A binder for this site on the chaperone NapD from Halieaceae has to cover a chemically mixed surface. The site consists mostly of β-strands, where aliphatic side chains and a tyrosine lie among serines, a glutamine and several charged groups. Burying nonpolar atoms is generally favorable, but a polar group that gives up its water needs a new partner.

The target sequence is: MRLTRRALLRGDTAGGGVHISSLVVHCRPELIATIIPAIEALPDASVPEHSEAGKLVVLLETANEGAVMERISALEALSGVISVALVYHQIDDETETELETGSHE

The starting design, a helical minibinder of 83 residues, is: SRIEKLIKEALDLFDKKGVDSDEFAALAAFAMRVAKDSEDRIERILEEAVDVAKNSSKEEAERRIEEYMEEFKEIIEEARRNQ

Co-folded model of the target and the binder:
Amino acid sequence: MRLTRRALLRGDTAGGGVHISSLVVHCRPELIATIIPAIEALPDASVPEHSEAGKLVVLLETANEGAVMERISALEALSGVISVALVYHQIDDETETELETGSHE
Amino acid sequence: SRIEKLIKEALDLFDKKGVDSDEFAALAAFAMRVAKDSEDRIERILEEAVDVAKNSSKEEAERRIEEYMEEFKEIIEEARRNQ
């Protein structure tokens, strides 16, 4: 677990919002083609980029911190995954506004 | 996605140089996801990172990658505040 000490001390105070997390998943390089689709099948997960050495960048958009932990456990359980590290975590407060950047609604 | 290609290139080059780039790549991807209005700035940081990964000593690359991570955090916080 690579949550920052400051984020943990703040307790990720309860707020209605989407939890956005970025992770690094290290896997066996020969299994990248299998593991990426398995990650993308998880709720709220995507893999924007990876290295040929088997380092996968994963983004999660979840309803709460508990869901982040459940996704990390699921990733660690995938065959060929060596490690999962949470790098950055932030709550995006969606109760603040529903305006989109594209002037929609 | 020029930004996606730059992230992958920088990640591969830092790995080859032996510089830990895990946090850098994750922050760049986070910034790309949340800071649509800052794509030019993100792209410039990534272009500098690729240059550094190619042309600098390991020690200089380690110093510069921390500066880039702080810039990504600033971009992320600006995007959150403006949304």

Every structure here is predicted, and every effect on binding comes from a calculation, not a measurement. At the start, binder helix 1 lies along target residues E49 to K55, helix 2 crosses the strands carrying target I20, S22, L59 and V87, and helix 4 meets target Y88 and Q90. Mutations are always in the binder, and each variant is built from and compared with the incumbent, the best design so far.

F30H/K73L is more likely to bind, by the model, and becomes the incumbent. On helix 2, H30 keeps the phenylalanine's contacts with target I20, S21, S22 and Y88 while adding hydrogen bonds to target S22 and Q90. On helix 4, L73 rests against target Y88 as the lysine does. A ring with polar nitrogens plausibly suits this half-polar patch, though either mutation could supply the gain.

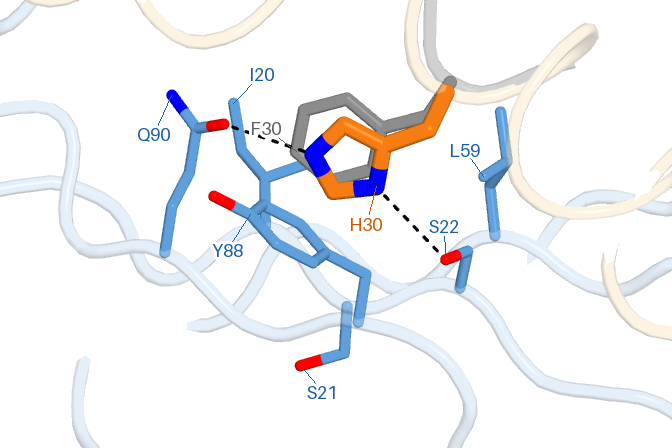
F30H is shown among target I20, S21, S22, Y88 and Q90, with the old side chain gray, the new one orange and target residues blue. Dashes in these pictures mark polar contacts in a single prediction; the text goes by what most predictions agree on, which may be fewer bonds.

R80K/R81K leaves the modelled likelihood of binding about the same, and the incumbent stays. Both helix 4 mutations preserve the positive charge. K80 still touches target Q90 and adds a hydrogen bond to target Y88, while position 81 has no lasting contact with either side chain.

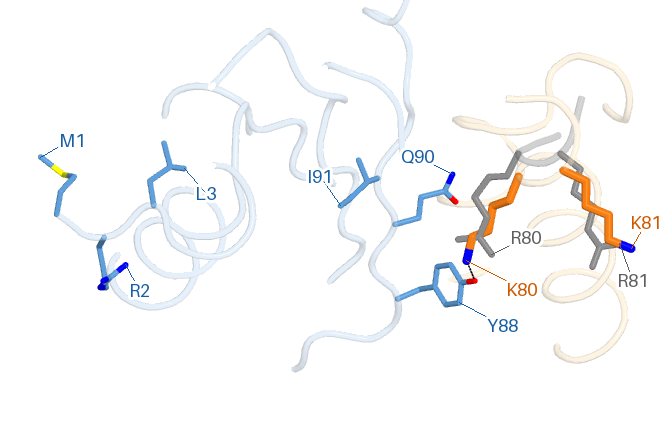
R80K and R81K are shown with target Y88, Q90 and I91.

With L27V/R80K, the model finds binding less likely. On helix 2, L27 reaches target V87 and Y88, whereas the shorter valine only grazes V87. K80 makes little contact, and binder H30 loses target S21. Since R80K is tolerated in the previous variant, lost packing at position 27 is the likelier cause.

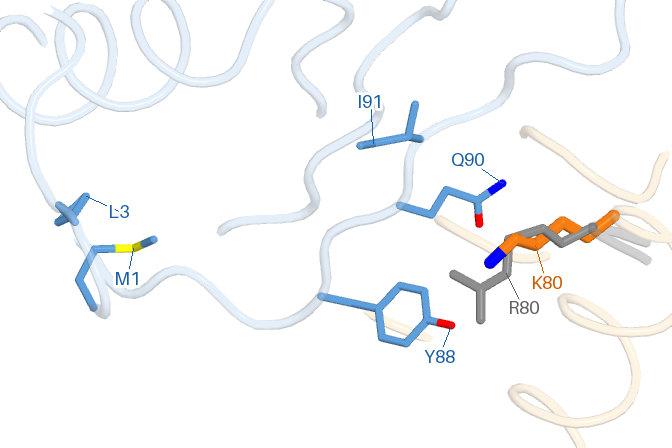
R80K appears beside target Y88, Q90 and I91.

E4M/D22E raises the predicted likelihood of binding, and both mutations are carried forward. On helix 1, E4 holds a negative charge close to target E49, while the neutral methionine lies against target P48 and E49. On helix 2, E22 retains the aspartate's contact with target V24 and its salt bridge to target K55. Relief of repulsion at position 4 is a reasonable explanation, although it is not tested alone.

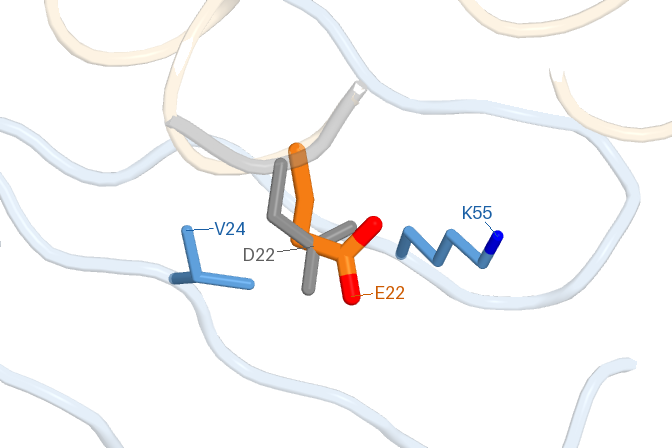
D22E is shown with target V24 and K55.

I7N/E23L/V34Y/Q83Y is far less likely to bind, by the model. N7 and L23 keep their respective target neighbors, E49 and V87. On helix 2, Y34 trades contact with target Q90 for a hydrogen bond to target E61, against which binder R33 no longer packs. At the C-terminus, Y83 loses the glutamine's hydrogen bonds to target D92 and the backbone of D93. Either bulky ring could contribute to the loss.

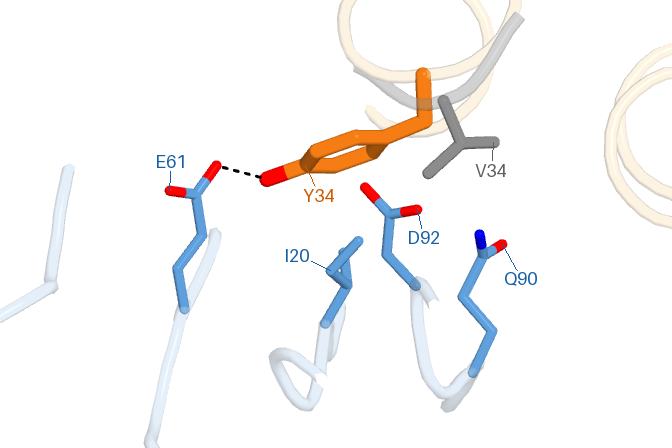
V34Y is shown among target I20, E61, Q90 and D92.

For K8L/E22K/H30V/R33Q, predicted binding becomes much less likely. The model cannot place this variant reliably, so only the old contacts offer clues. In the incumbent, K8 hydrogen-bonds to the backbone of target H50, E22 pairs with target K55, H30 bonds to target S22 and Q90, and R33 pairs with target E61 and D92. Removing or reversing so much polar complementarity at once is probably costly.

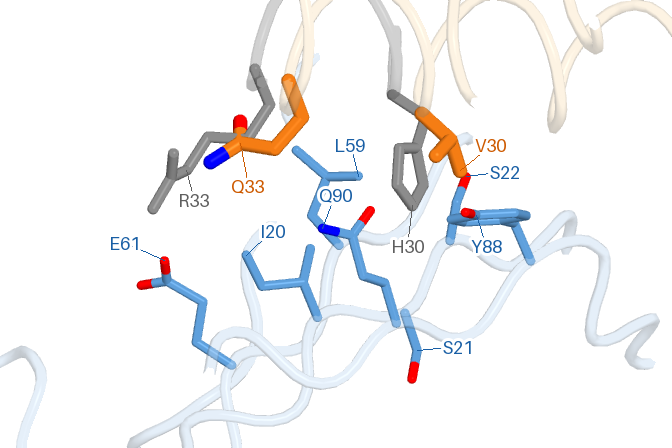
H30V and R33Q are shown with target I20, S22, L59, E61, Y88 and Q90.

The model rates E23F/H30I/R33T/I76A less likely to bind. I30 covers the same target residues as histidine but has no side-chain hydrogen bonds to offer, and the short, neutral T33 gives up the salt bridges to target E61 and D92. F23 stays on target V87, while A76 stays on target Y88 and gains a backbone hydrogen bond to target Q90. The polar links lost from helix 2 seem the main cost.

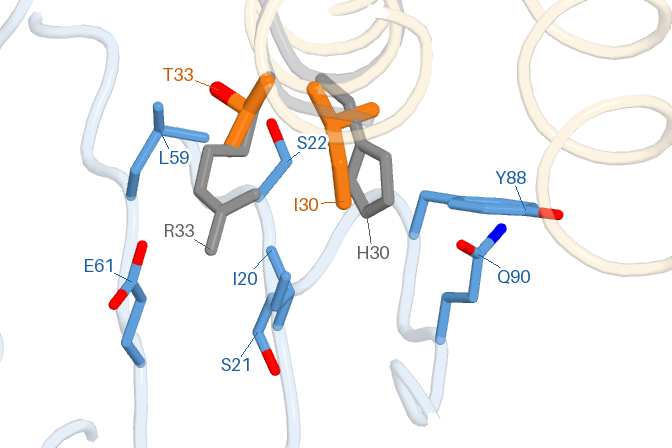
H30I and R33T appear with target I20, S22, L59, E61, Y88 and Q90.

K8R/L11M/E22N/L27I lowers the modelled likelihood of binding. On helix 1, R8 gains salt bridges to target E49 and E52, and M11 extends to target K55. However, N22 replaces the salt bridge to that lysine with a hydrogen bond, and binder I27 and I76 both lose target Y88. Isoleucine, like valine, branches at the β-carbon, a shape that may fit position 27 poorly.

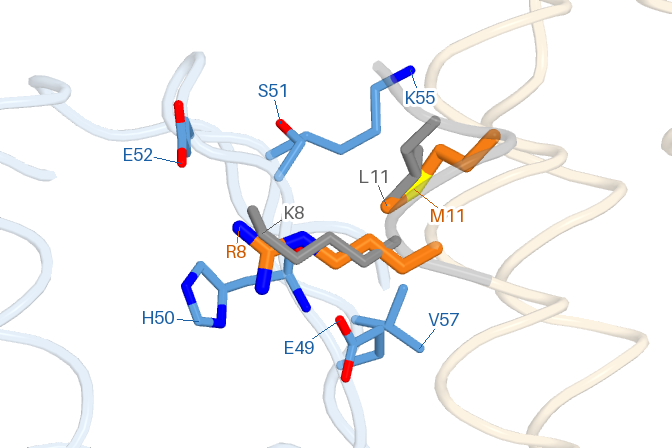
K8R and L11M are shown along target E49, H50, S51, E52 and K55.

M4L/K8S/H30M/R33Y comes out far less likely to bind in the model. L4 keeps target P48 but loses E49, while S8 hydrogen-bonds to target E49 and the H50 backbone. Y33 exchanges the arginine's salt bridges for a hydrogen bond to target E61. M30 preserves the packing but loses the bonds to target S22 and Q90, again suggesting that filling this space is only part of the histidine's contribution.

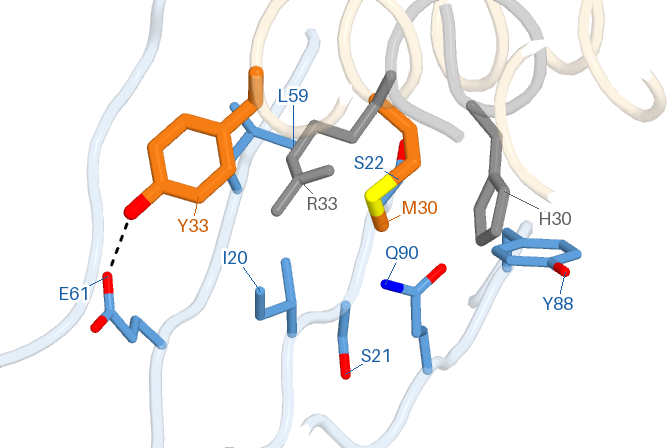
H30M and R33Y are drawn with target I20, S22, L59, E61, Y88 and Q90.

With I7L/L11M/E22D/E23R, binding is more likely by the model, and this variant becomes the incumbent. The flexible M11 keeps target H50 and S51 and also reaches K55 and V57. D22 retains the salt bridge to target K55 and adds a hydrogen bond to target H26. L7 and R23 keep the existing contacts with target E49 and V87. Nearby, binder K8 gains a salt bridge to target E49, and binder S21 a hydrogen bond to target K55. No single mutation can claim the gain, and L11M also occurs in an earlier losing variant.

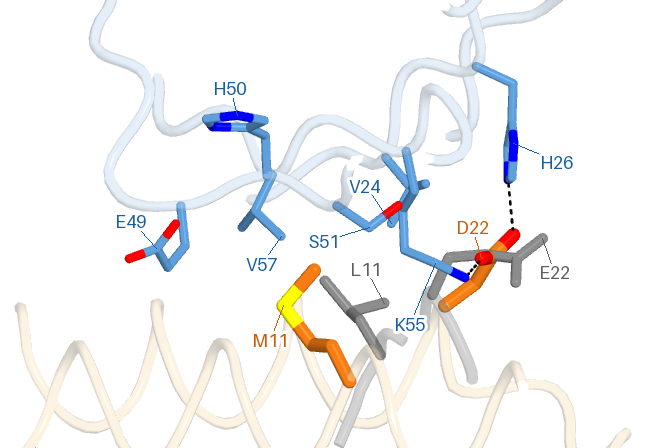
L11M and E22D are shown with target V24, H26, H50, S51, K55 and V57.

S56A/Y68W is about as likely to bind as the incumbent, by the model, and is not kept. Neither position 56, in a loop, nor position 68, on helix 4, has a steady target contact before or after, which probably explains the indifference.

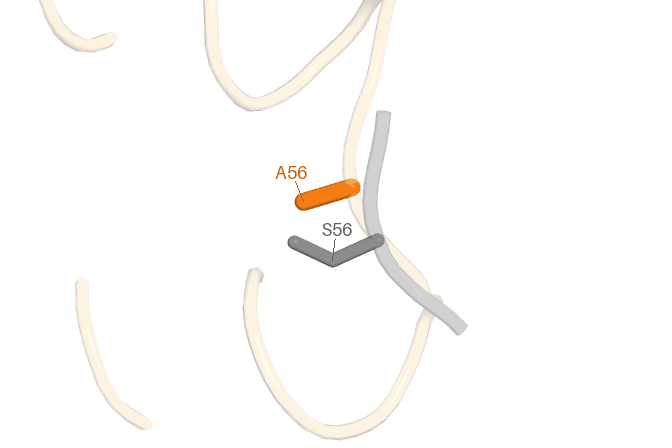
S56A is shown with no target residue close enough to draw.

A25Y/Q83W makes binding far less likely in the model. On helix 2, the small A25 just brushes target V57. Tyrosine instead lies against target K55, which loses its contacts with binder M11 and S21. At the C-terminus, W83 touches target D92 in place of E94. The tyrosine may disturb the network around the lysine, but the tryptophan could also be responsible.

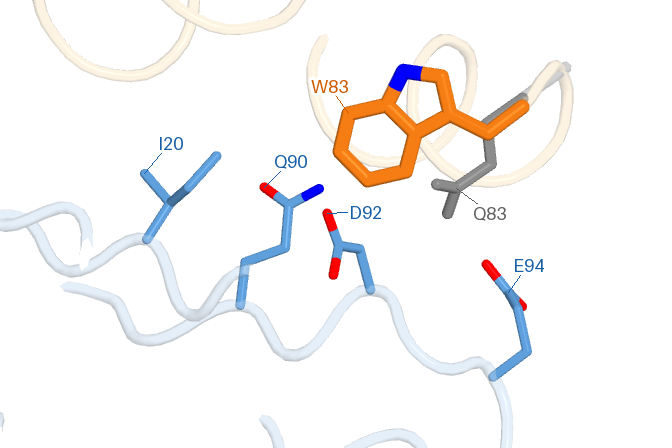
Q83W is shown with target Q90, D92 and E94, with the old binder laid onto the new pose.

V34T/R80T brings no real change in the predicted likelihood of binding, so the incumbent stands. T34, similar in shape to valine, still rests on target I20. T80 hydrogen-bonds to target Q90 where arginine packs against it, suggesting that this position needs neither length nor charge.

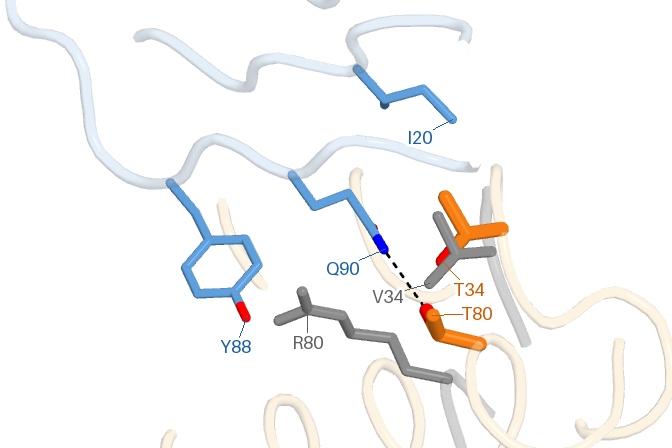
V34T and R80T appear with target I20, Y88 and Q90.

By the model, M4R/F72L is about equally likely to bind, and it is not adopted. R4 trades the methionine's packing on target P48 and E49 for a salt bridge to E49, while binder K8 loses its own bridge to that glutamate. One ion pair may simply replace another. Position 72, on helix 4, has no stable target contact in either form.

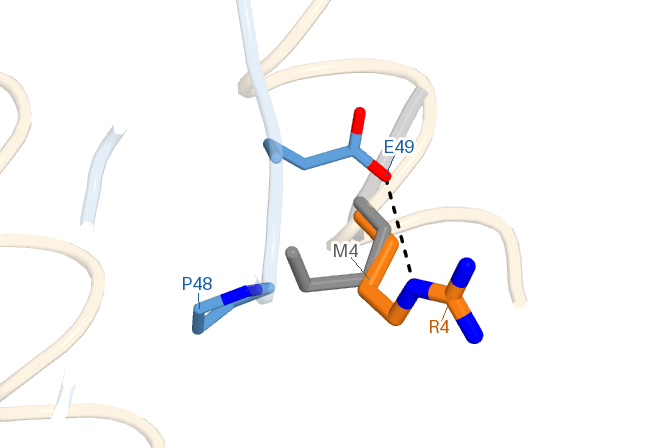
M4R is shown beside target P48 and E49.

The predicted likelihood of binding falls sharply with M11Y/H30R. No dependable bound structure emerges, so the new contacts are unknown. In the incumbent, M11 fits against target H50, S51, K55 and V57, and H30 against target I20, S22 and Y88. A rigid ring at the first position or a long, charged chain at the second may be hard to accommodate.

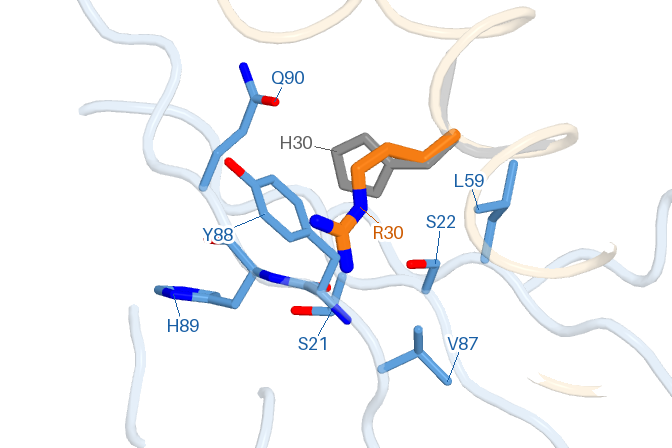
H30R is shown with target S21, S22, Y88 and Q90, with the variant laid onto the earlier design's pose.

A25V/R80N leaves binding about as likely as before in the model, and the incumbent remains. V25 makes fuller contact with target V57, but binder M11 loses its own, so the changes may cancel. N80, like threonine, replaces packing against target Q90 with a hydrogen bond.

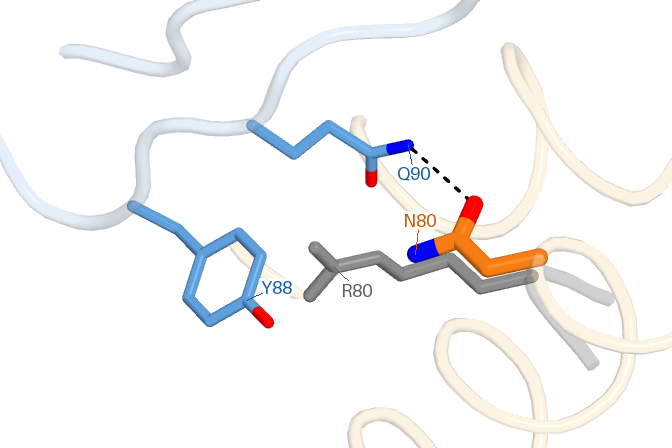
R80N is drawn with target Y88 and Q90.

D15Q/R33Y scarcely alters the modelled likelihood of binding and is not carried forward. On helix 1, Q15 gives up the salt bridge to target K55 and touches target A53. Y33 swaps the salt bridge to target E61 for a hydrogen bond and adds contact with target I20. Neither ion pair appears essential, and R33Y alone is unlikely to explain the large loss in the earlier variant containing it.

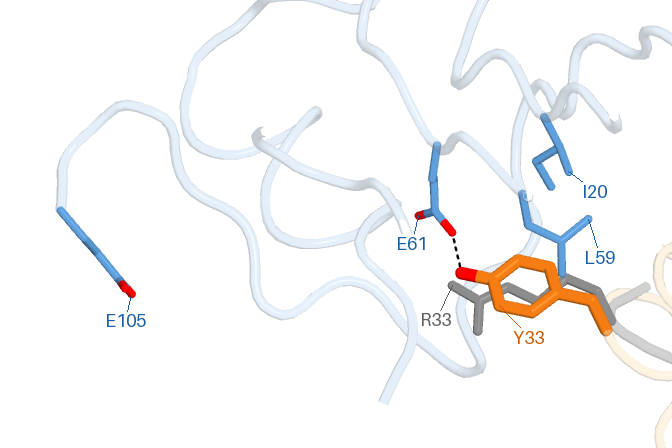
R33Y is shown with target I20, L59 and E61.

The model makes R23E/A25P/I76R/R80K far less likely to bind. E23 stays on target V87, P25 meets target V57, and K80 only skims target Q90 and D92. R76 adds hydrogen bonds to target Y88 and Q90, while binder H30 loses its bond to target S22 and gains one to the backbone of target I20. Proline may strain helix 2, and arginine may unsettle the packing around the target's tyrosine, but the contacts do not identify one cause.

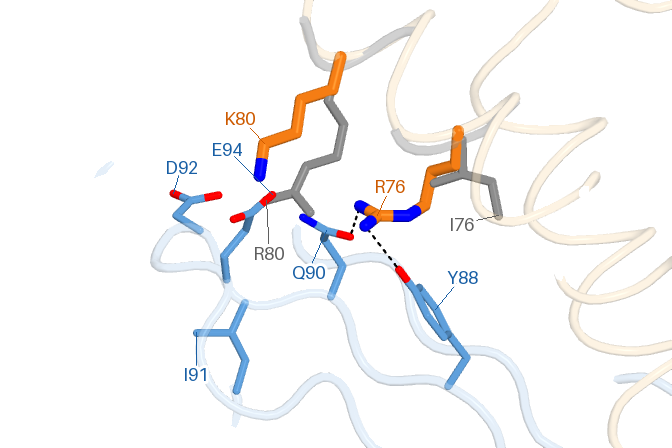
I76R and R80K are shown with target Y88, Q90 and D92, with the old binder laid onto the new pose.

The best design overall is the incumbent established by I7L/L11M/E22D/E23R. It differs from the start by E4M/I7L/L11M/E23R/F30H/K73L, position 22 having returned to aspartate. By the model it is far more likely to bind than the start, and its interface is predicted with confidence.

Its sequence is: SRIMKLLKEAMDLFDKKGVDSDRFAALAAHAMRVAKDSEDRIERILEEAVDVAKNSSKEEAERRIEEYMEEFLEIIEEARRNQ

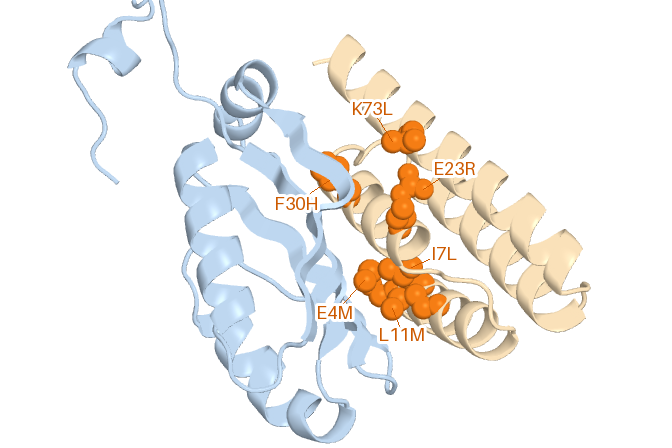
The final complex is shown with the target pale blue, the binder pale orange and the side chains that differ from the start as orange spheres.

The predictions favor a binder that combines packing with well-placed polar partners, though all these preferences are inferred from mutations made in groups. On helix 2, they favor histidine at 30, bonding to target S22 and Q90, leucine at 27, spanning target V87 and Y88, and an acid at 22 facing target K55. On helix 1, they favor methionine or another non-acidic residue at 4 beside target E49, with lysine at 8 and a flexible nonpolar chain at 11. On helix 4, aliphatic residues at 73 and 76 cover target Y88.

Binder position 33 accepts arginine or tyrosine, both able to bond to target E61, and position 80 accepts several polar side chains. The predictions argue against replacing H30 with an aliphatic residue, methionine or arginine, against β-branching at 27, and against removing the negative charge at 22. They also advise caution with tyrosine or proline at 25 and with large aromatic residues at 83.